# Reading the interface of a minibinder for a DUF5071 protein

The starting design is a helical minibinder of 86 residues, modelled with its first helix and its C-terminal end against the target, a DUF5071 domain-containing protein from Paenibacillaceae. All structures and binding outcomes here come from computer prediction, and none is measured.

Target sequence: MSNLQQLVPKHKHDLEVINKLRELKNNEVDISSIMDDLFDWLQDINWPVAQELCKVLPRYKADDLLPRIYMVLNSDDECWQYSCIYFLIPNLNTDLLNEVKDELLRIIQNPTPNEVLSEINQVAKEIFESIF

Starting design: SLTAELQRYFEEVNTATYDKLVAGELTAEARAEHAGQLQEIIDMLEADENGTTKKMRERLKGQATALREALEAGDYARIMELTTVP

This is the structural model for those sequences.
């Protein structure tokens, strides 16, 4: 593969790229350089690629996932946070879930005004209670 | 929130428009139907005086307006662009 950018969805409906990402887990290609671009596609869960990415991304390394999960959870972008909390985080393995636990607790216990208004603190509580 | 529900509805109309476009089923009747749905979204956004998400409402209203106008004009290249770009 001559350019990892070919693994970033080109539009909302680019599901073929998601299939390629799903297959890469077995090939151990380092995709660290495109991980920010992949997380950008989670900004609206209603985009078809976003839902499929939430199923594929959990297979990747903690070093690739955690910095972006932390960034999204602290972004104050409620749609992005919703995708991450409701669709991505439940698919993480136990070690990753333990790493994001405190960030979920921050949203539950010390939410921003926007997080309260958009009810992201309630989403975080629901997901926290379902996992822990 | 009403804005989040309208964003979901917009993306449903946007995806349905894309699906019909690529299937060759985006007829004048379908364009009118989807334009009507987008006008409902625009009307609801204009009626929403809850100002804490004003930036989000203006972005969504802009997106819905652009797609409605492209549908009304039958501008299929613009419709393809608007249904595929975030």
């Amino acid at each position: 593969m001559s350019n990892l950018q070919q693994l970033v969805p080109k539009h909302k409906h680019d599901l073929e790229v998601i299939n390629k990402l799903r297959e890469l887990k077995n090939n151990e290609v380092d995709i660290s350089s495109i991980m920010d671009d992949l997380f950008d596609w989670l900004q609206d869960i209603n985009w078809p690629v976003a839902q499929e990415l939430c199923k594929v991304l959990p297979r990747y390394k903690a070093d690739d996932l955690l910095p972006r999960i932390y960034m999204v959870l602290n972004s104050d972008d409620e749609c992005w946070q919703y995708s991450c909390i409701y669709f991505l985080i439940p698919n993480l393995n136990t070690d990753l879930l333990n790493e994001v636990k405190d960030e979920l607790l921050r949203i539950i216990q010390n939410p921003t005004p926007n997080e309260v208004l958009s009810e992201i603190n309630q989403v975080a509580k629901e997901i926290f209670e379902s996992i822990f | 929130s009403l804005t989040a529900e309208l964003q979901r509805y917009f993306e449903e109309v946007n995806t349905a428009t894309y699906d019909k476009l690529v299937a060759g089923e985006l007829t004048a009747e379908a364009r009118a139907e989807h334009a009507g749905q987008l006008q409902e979204i625009i009307d609801m956004l204009e009626a929403d005086e809850n100002g804490t998400t004003k930036k989000m409402r203006e972005r969504l209203k802009g997106q819905a307006t652009a797609l409605r106008e492209a549908l009304e004009a039958g501008d299929y290249a613009r419709i393809m662009e608007l249904t595929t770009v975030p």

On binder helix 1, Q7 hydrogen bonds to target D44, R8 rests against target N46, E11 forms a salt bridge with target K12, and T15 and Y18 lean on target H13. At the binder's far end, T84 pairs its backbone with that of target K12, and P86 lies against target W41 and W47.

Each mutant is compared with the parent sequence, meaning the best design up to that point.

## Mutant 1: Q7V

Would Q7V be a predicted gain or loss for binding to the target?

Result: A loss. In helix 1, Q7 hydrogen bonds to target D44, which a valine side chain cannot do. That may explain the drop, but the mutant has no reliable pose in which to check. The starting design remains the parent sequence.

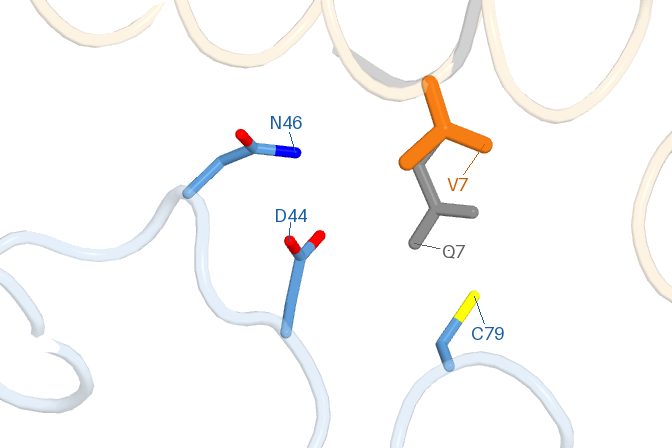
Q7V laid onto the parent's pose, with the old side chain in gray, the new one in orange and target D44, N46 and C79 in blue. These views use one predicted model apiece and draw its polar contacts as dashes; the text follows the consensus of the predictions, so the two can differ.

## Mutant 2: T53L

Is T53L expected to weaken or strengthen the binder's grip on the target?

Result: Strengthen it, and greatly. Binder loop residue T53 only grazes target E78 and L117, whereas leucine packs against target V123 and makes a backbone hydrogen bond with target E119. The longer nonpolar side chain plausibly gives the loop a hydrophobic anchor.

The whole binder also shifts. Its S1 gains a backbone hydrogen bond with target Y86, and its A4 meets target Y86 and F87, while Q7, R8 and E11 give up their respective contacts with target D44, N46 and K12. The benefit may therefore belong partly to the new pose. T53L is carried forward.

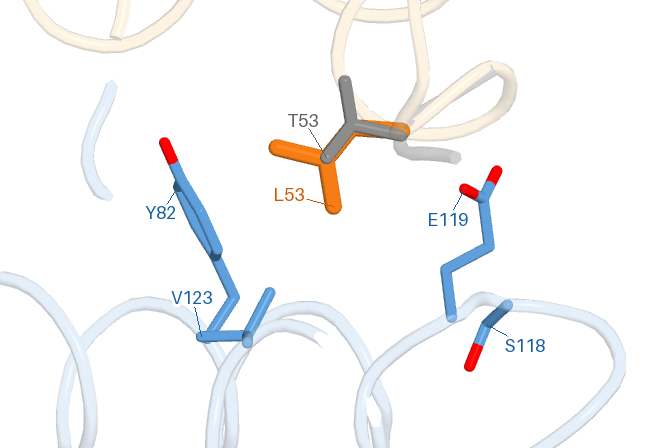
T53L with target Y82, S118, E119 and V123, the earlier binder laid onto the mutant's pose.

## Mutant 3: L53F

Is the L53F mutant predicted to be a weaker or stronger partner for the target?

Result: Much weaker, it appears. Phenylalanine still reaches target V123, but binder positions 53 and 54 both lose their backbone hydrogen bonds with target E119. Helix 1 also loses packing with target I45 and a backbone bond with target H13. The rigid ring may be too bulky for the loop to seat properly, and L53 stays.

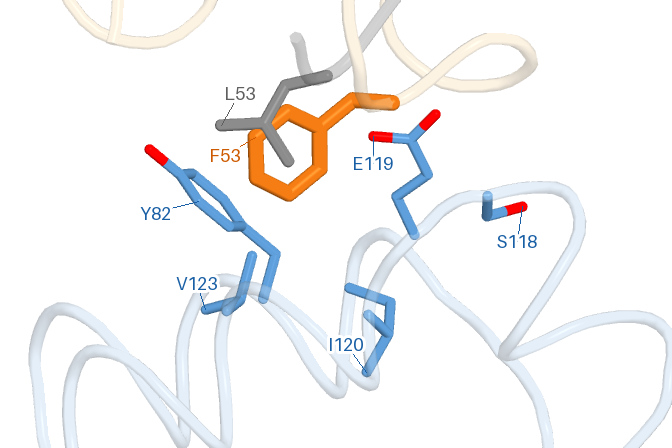
L53F beside target Y82, E119, I120 and V123.

## Mutant 4: N14L

What verdict would you give N14L for predicted binding?

Result: Unfavourable; computed binding falls steeply. N14, in helix 1, touches target H13 and P48 and makes two hydrogen bonds with that histidine, one involving backbone. Leucine keeps the packing but neither bond, and binder K54 loses its backbone bond with target E119. This site seems to need a polar group, so the replacement is dropped.

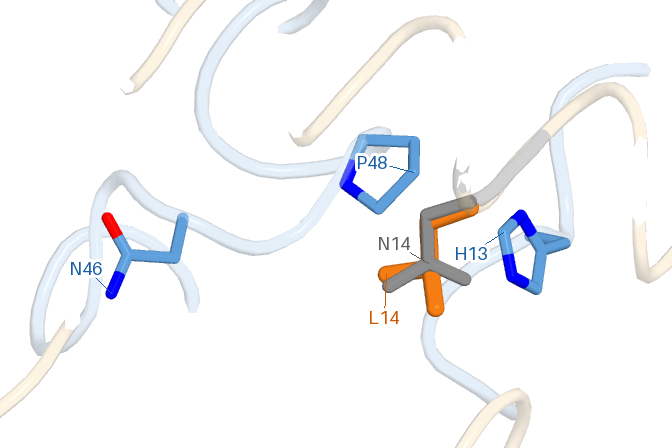
N14L near target H13, N46 and P48.

## Mutant 5: Q63R

Would Q63R bring a gain or a loss in modelled binding?

Result: A large loss. From helix 3, Q63 hydrogen bonds to both target D44 and N46, a job suited to an amide that can donate and accept. Arginine is longer and its side chain only donates, which may outweigh any attraction to the aspartate. The mutant cannot be placed with confidence, so this is conjecture. Q63 is kept.

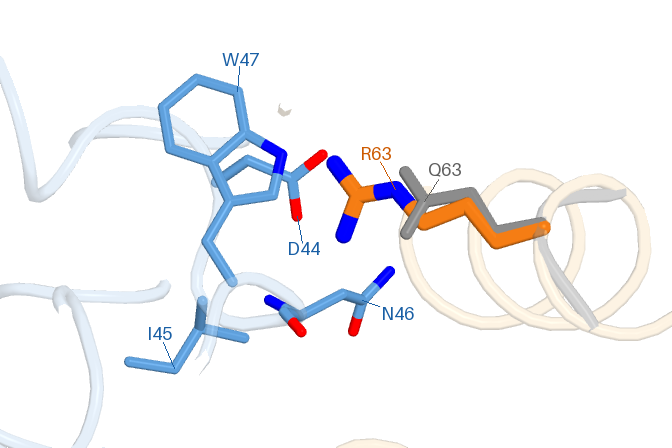
Q63R laid onto the parent's pose beside target D44, I45, N46 and W47.

## Mutant 6: R59A

Does R59A weaken or strengthen the predicted grip?

Result: It weakens it severely. R59, also in helix 3, lies against target D44 and forms a salt bridge with it, while alanine makes no lasting contact. Backbone bonds from binder N14 to target H13, and from binder L53 and K54 to target E119, disappear too. The charge pair probably steadies the wider interface, and R59 stays.

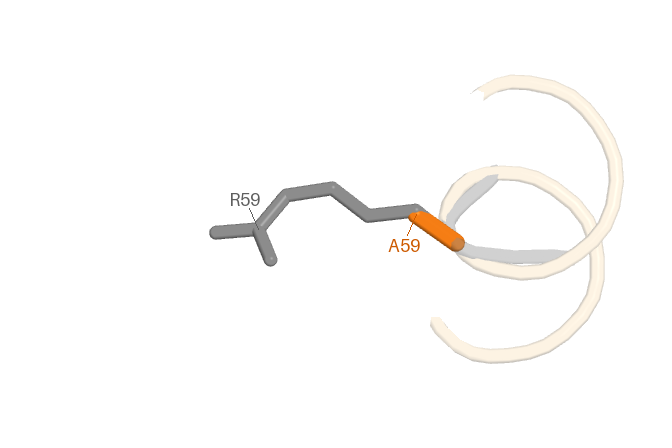
R59A with the earlier binder laid onto the mutant's pose and no target residue near enough to draw.

## Mutant 7: F10R

Should we expect the F10R mutant to be a weaker or stronger partner?

Result: Far weaker, by prediction. F10 in helix 1 rests on target N46. Arginine keeps that contact and adds a hydrogen bond to target Q51, and binder K55 gains one to target N114. However, binder S1 and A4 let go of the target's Y86 and F87 patch. The new polar contacts seem a poor exchange for that aromatic surface, and F10 is retained.

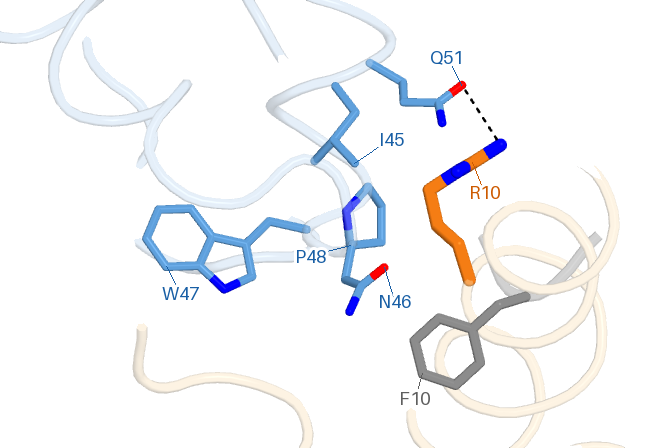
F10R among target I45, N46, W47, P48 and Q51.

## Mutant 8: V85E

What is your verdict on V85E for computed binding?

Result: Unfavourable; predicted binding drops sharply. In the binder's C-terminal loop, valine and glutamate make the same backbone hydrogen bond with target K12, and no salt bridge with that lysine appears. The contacts do not explain the loss. The parent sequence keeps V85.

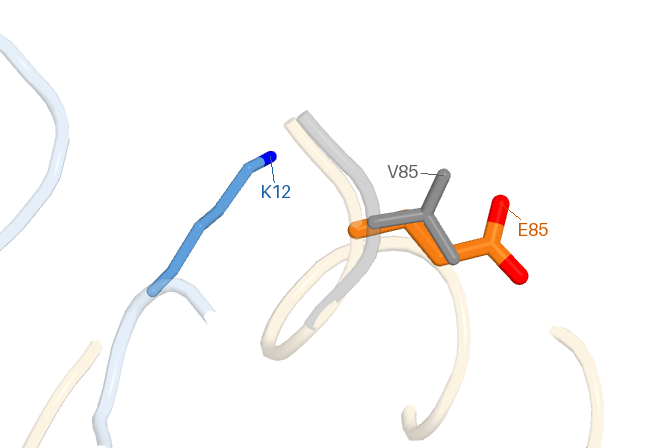
V85E next to target K12.

## Mutant 9: N14T

Would N14T count as a gain or a loss for predicted binding?

Result: A gain. Threonine keeps both hydrogen bonds from this helix 1 position to target H13, although it gives up asparagine's packing against target H13 and P48. Leucine does the reverse and fares badly, which suggests that the bonds matter more than the packing. Why threonine beats asparagine is not evident from the contacts. N14T joins T53L in the parent sequence.

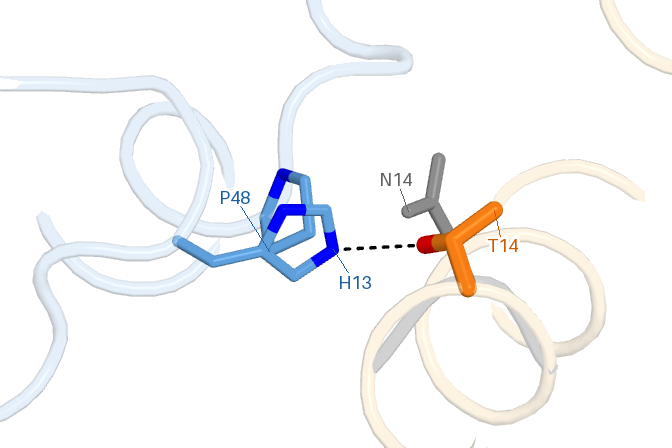
N14T with target H13 and P48.

## Mutant 10: F10H

Can you tell whether F10H weakens or strengthens the modelled grip?

Result: It weakens it greatly. Phenylalanine in helix 1 lies against target N46, but the histidine mutant yields no trustworthy pose to compare. Since arginine also does poorly here, the position may need a large nonpolar side chain. F10 stays.

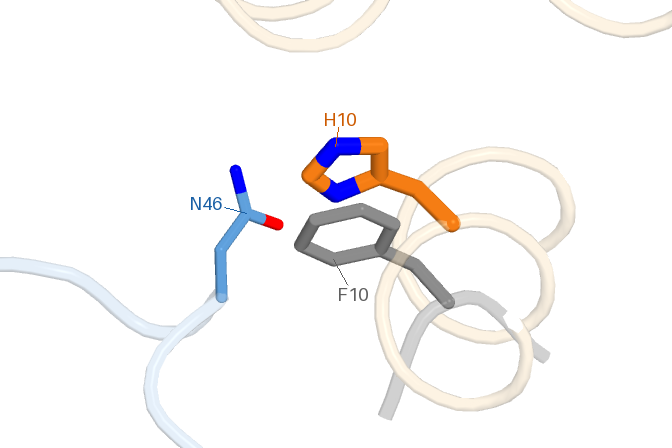
F10H beside target N46.

## Mutant 11: P86Y

Is the P86Y mutant computed to be a weaker or stronger partner?

Result: Much weaker, it seems. The binder's terminal proline sits against target W41 and W47, and tyrosine touches the same pair, so the contacts alone give no reason. Perhaps a large ring fits awkwardly beside the two tryptophans. The replacement is set aside.

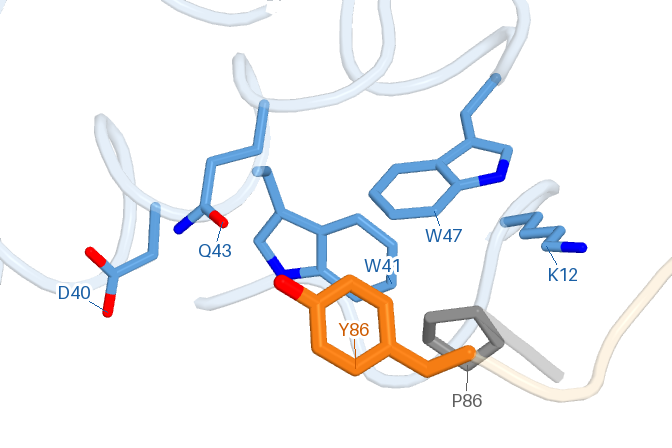
P86Y near target K12, D40, W41, Q43 and W47.

## Mutant 12: T3F

How would you judge T3F for predicted binding?

Result: Unfavourable; modelled binding goes far down. Early in helix 1, T3 only brushes target Y82. Phenylalanine does pack against that ring, but binder Q7 parts from target I45 and binder R59 from target C79. The added bulk may nudge more important residues out of place. T3 is kept.

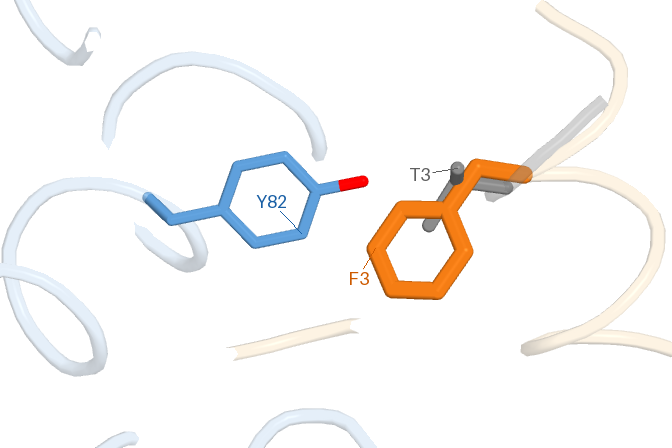
T3F alongside target Y82.

## Mutant 13: L53Q

Would you expect a gain or a loss in binding from L53Q?

Result: A large predicted loss. In the current parent sequence, loop residue L53 touches target Y82 and V123. Glutamine keeps the valine contact and the backbone bond with target E119 but loses the tyrosine, and binder Q7 loses hydrogen bonds with target N46 and Q51. Taken with threonine and phenylalanine, this points to a site that prefers a medium-sized aliphatic group. L53 stays.

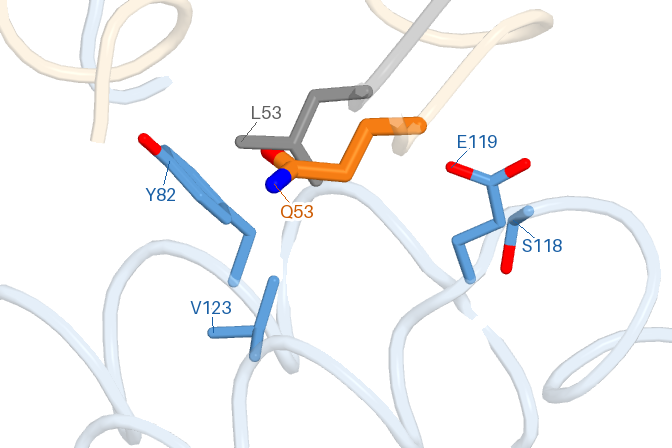
L53Q with target Y82, S118, E119 and V123.

## Mutant 14: P86A

Does P86A loosen or tighten the computed grip?

Result: Neither, the predicted grip is essentially unchanged. At the binder's C-terminus, alanine meets target W41 and W47 just as proline does. Set beside the tyrosine mutant, this suggests that compactness matters more than proline's ring. The parent sequence retains P86.

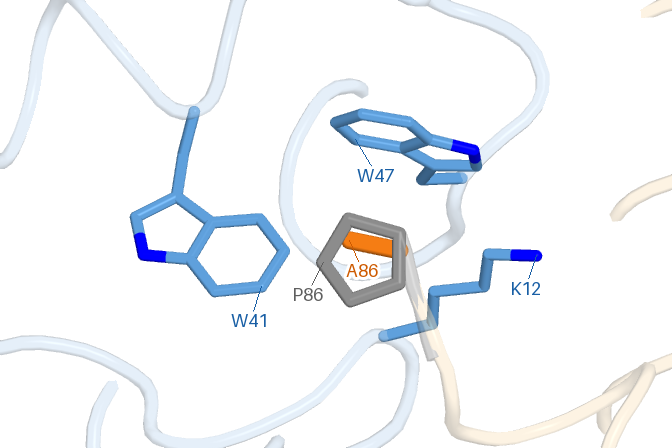
P86A beside target K12, W41 and W47.

## Mutant 15: T52P

Is the T52P mutant a weaker or stronger partner in the prediction?

Result: Apparently neither. Binder loop residue T52 skims target E119 and Q122, and proline skims only the glutamate. Unlike its neighbour at 53, this position seems to contribute little to the interface. T52 stays.

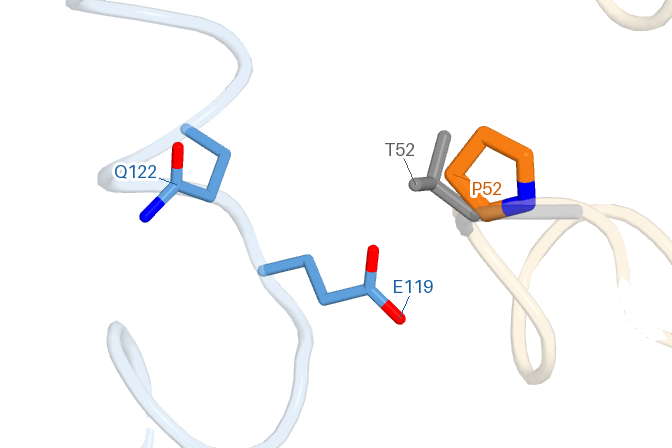
T52P near target E119 and Q122.

## Mutant 16: E11V

What verdict does E11V earn for modelled binding?

Result: Favourable; predicted binding goes up. In the parent sequence, E11 of helix 1 no longer has its original salt bridge. It lies against target P48 and Q51, close to the like charge of target E52. Valine keeps both packing contacts and adds target N46. Relief of repulsion and extra packing probably both help, and E11V is carried forward.

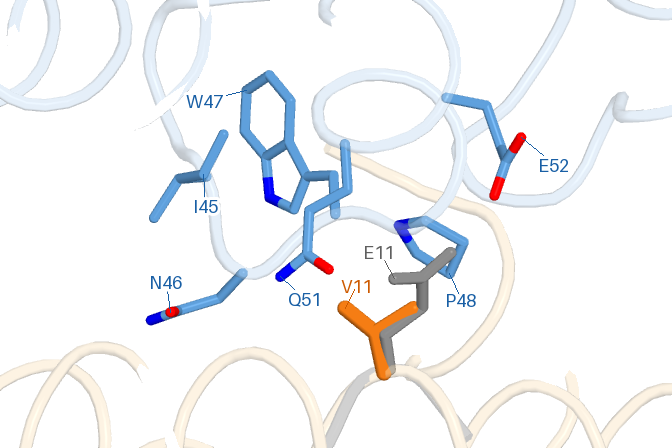
E11V among target N46, P48, Q51 and E52.

## Mutant 17: L82Q

Would L82Q be a gain or a loss for computed binding?

Result: Neither one. Leucine and glutamine at this helix 4 position both make a backbone hydrogen bond with target K12, which presumably depends little on the side chain. Binder T15 loses touch with target H13 at no evident cost. L82 is kept.

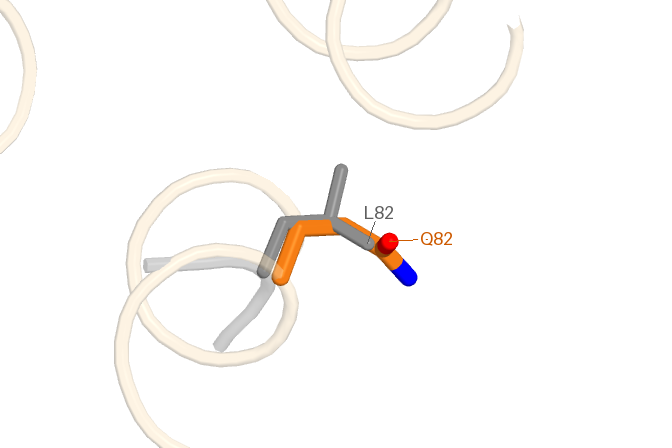
L82Q, with no target residue near enough to draw.

## Mutant 18: T83L

Is T83L predicted to weaken or strengthen the binder's hold?

Result: Neither, the modelled hold is about the same. T83 in helix 4 has only glancing contact with target K12 and H13. Leucine packs against that histidine and gains a backbone bond with it, but binder T15 loses its own contact there, so the changes may cancel. The parent sequence is unchanged.

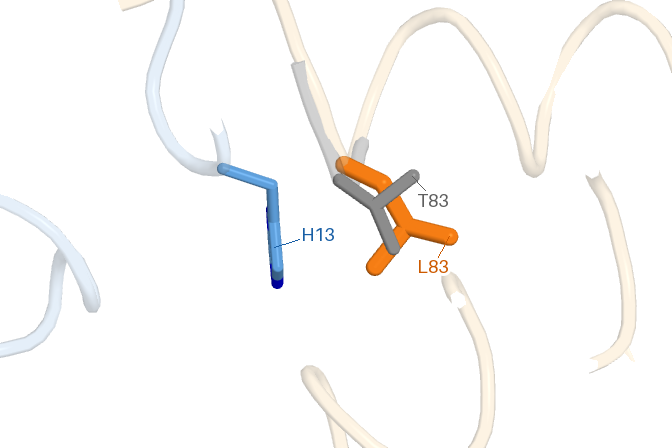
T83L next to target H13.

## The best design overall

The best design carries E11V, N14T and T53L. It is predicted to bind far better than the start, and its interface is modelled with confidence.

Final sequence: SLTAELQRYFVEVTTATYDKLVAGELTAEARAEHAGQLQEIIDMLEADENGTLKKMRERLKGQATALREALEAGDYARIMELTTVP

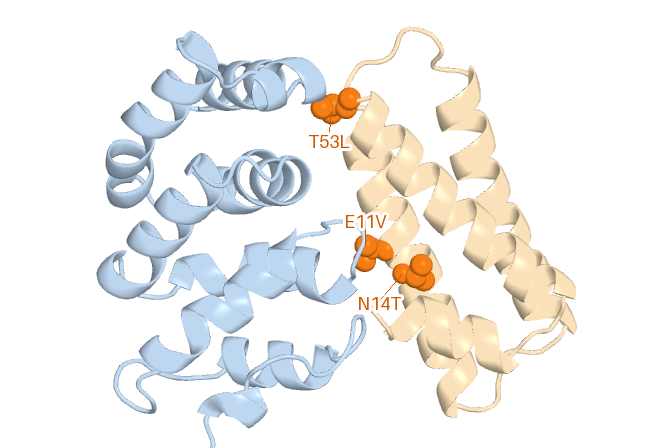
The whole final complex, with the target in pale blue, the binder in pale orange and the side chains of E11V, N14T and T53L as orange spheres.

## What this target wants from a binder

The predictions favour polar partners for the target's loops. Binder R59 supplies a positive charge for target D44, Q63 an amide for target D44 and N46, and T14 a small hydrogen-bonding side chain for target H13. Glutamine is also preferred to valine at binder position 7, where it bonds to target N46 and Y82 in the final pose.

Around these, the predictions favour nonpolar side chains of matched size: leucine at binder position 53 against target V123, phenylalanine at 10 against target N46, valine at 11 against target P48, and a compact proline or alanine at 86 against target W41 and W47. Binder positions 52, 82 and 83 each tolerate the one replacement tried.

They disfavour aromatic bulk at binder positions 3, 53 and 86, polar residues at 10 and 53, glutamate at 11 and 85, leucine at 14, alanine at 59 and arginine at 63. An added contact is best judged together with whatever the rest of the interface gives up.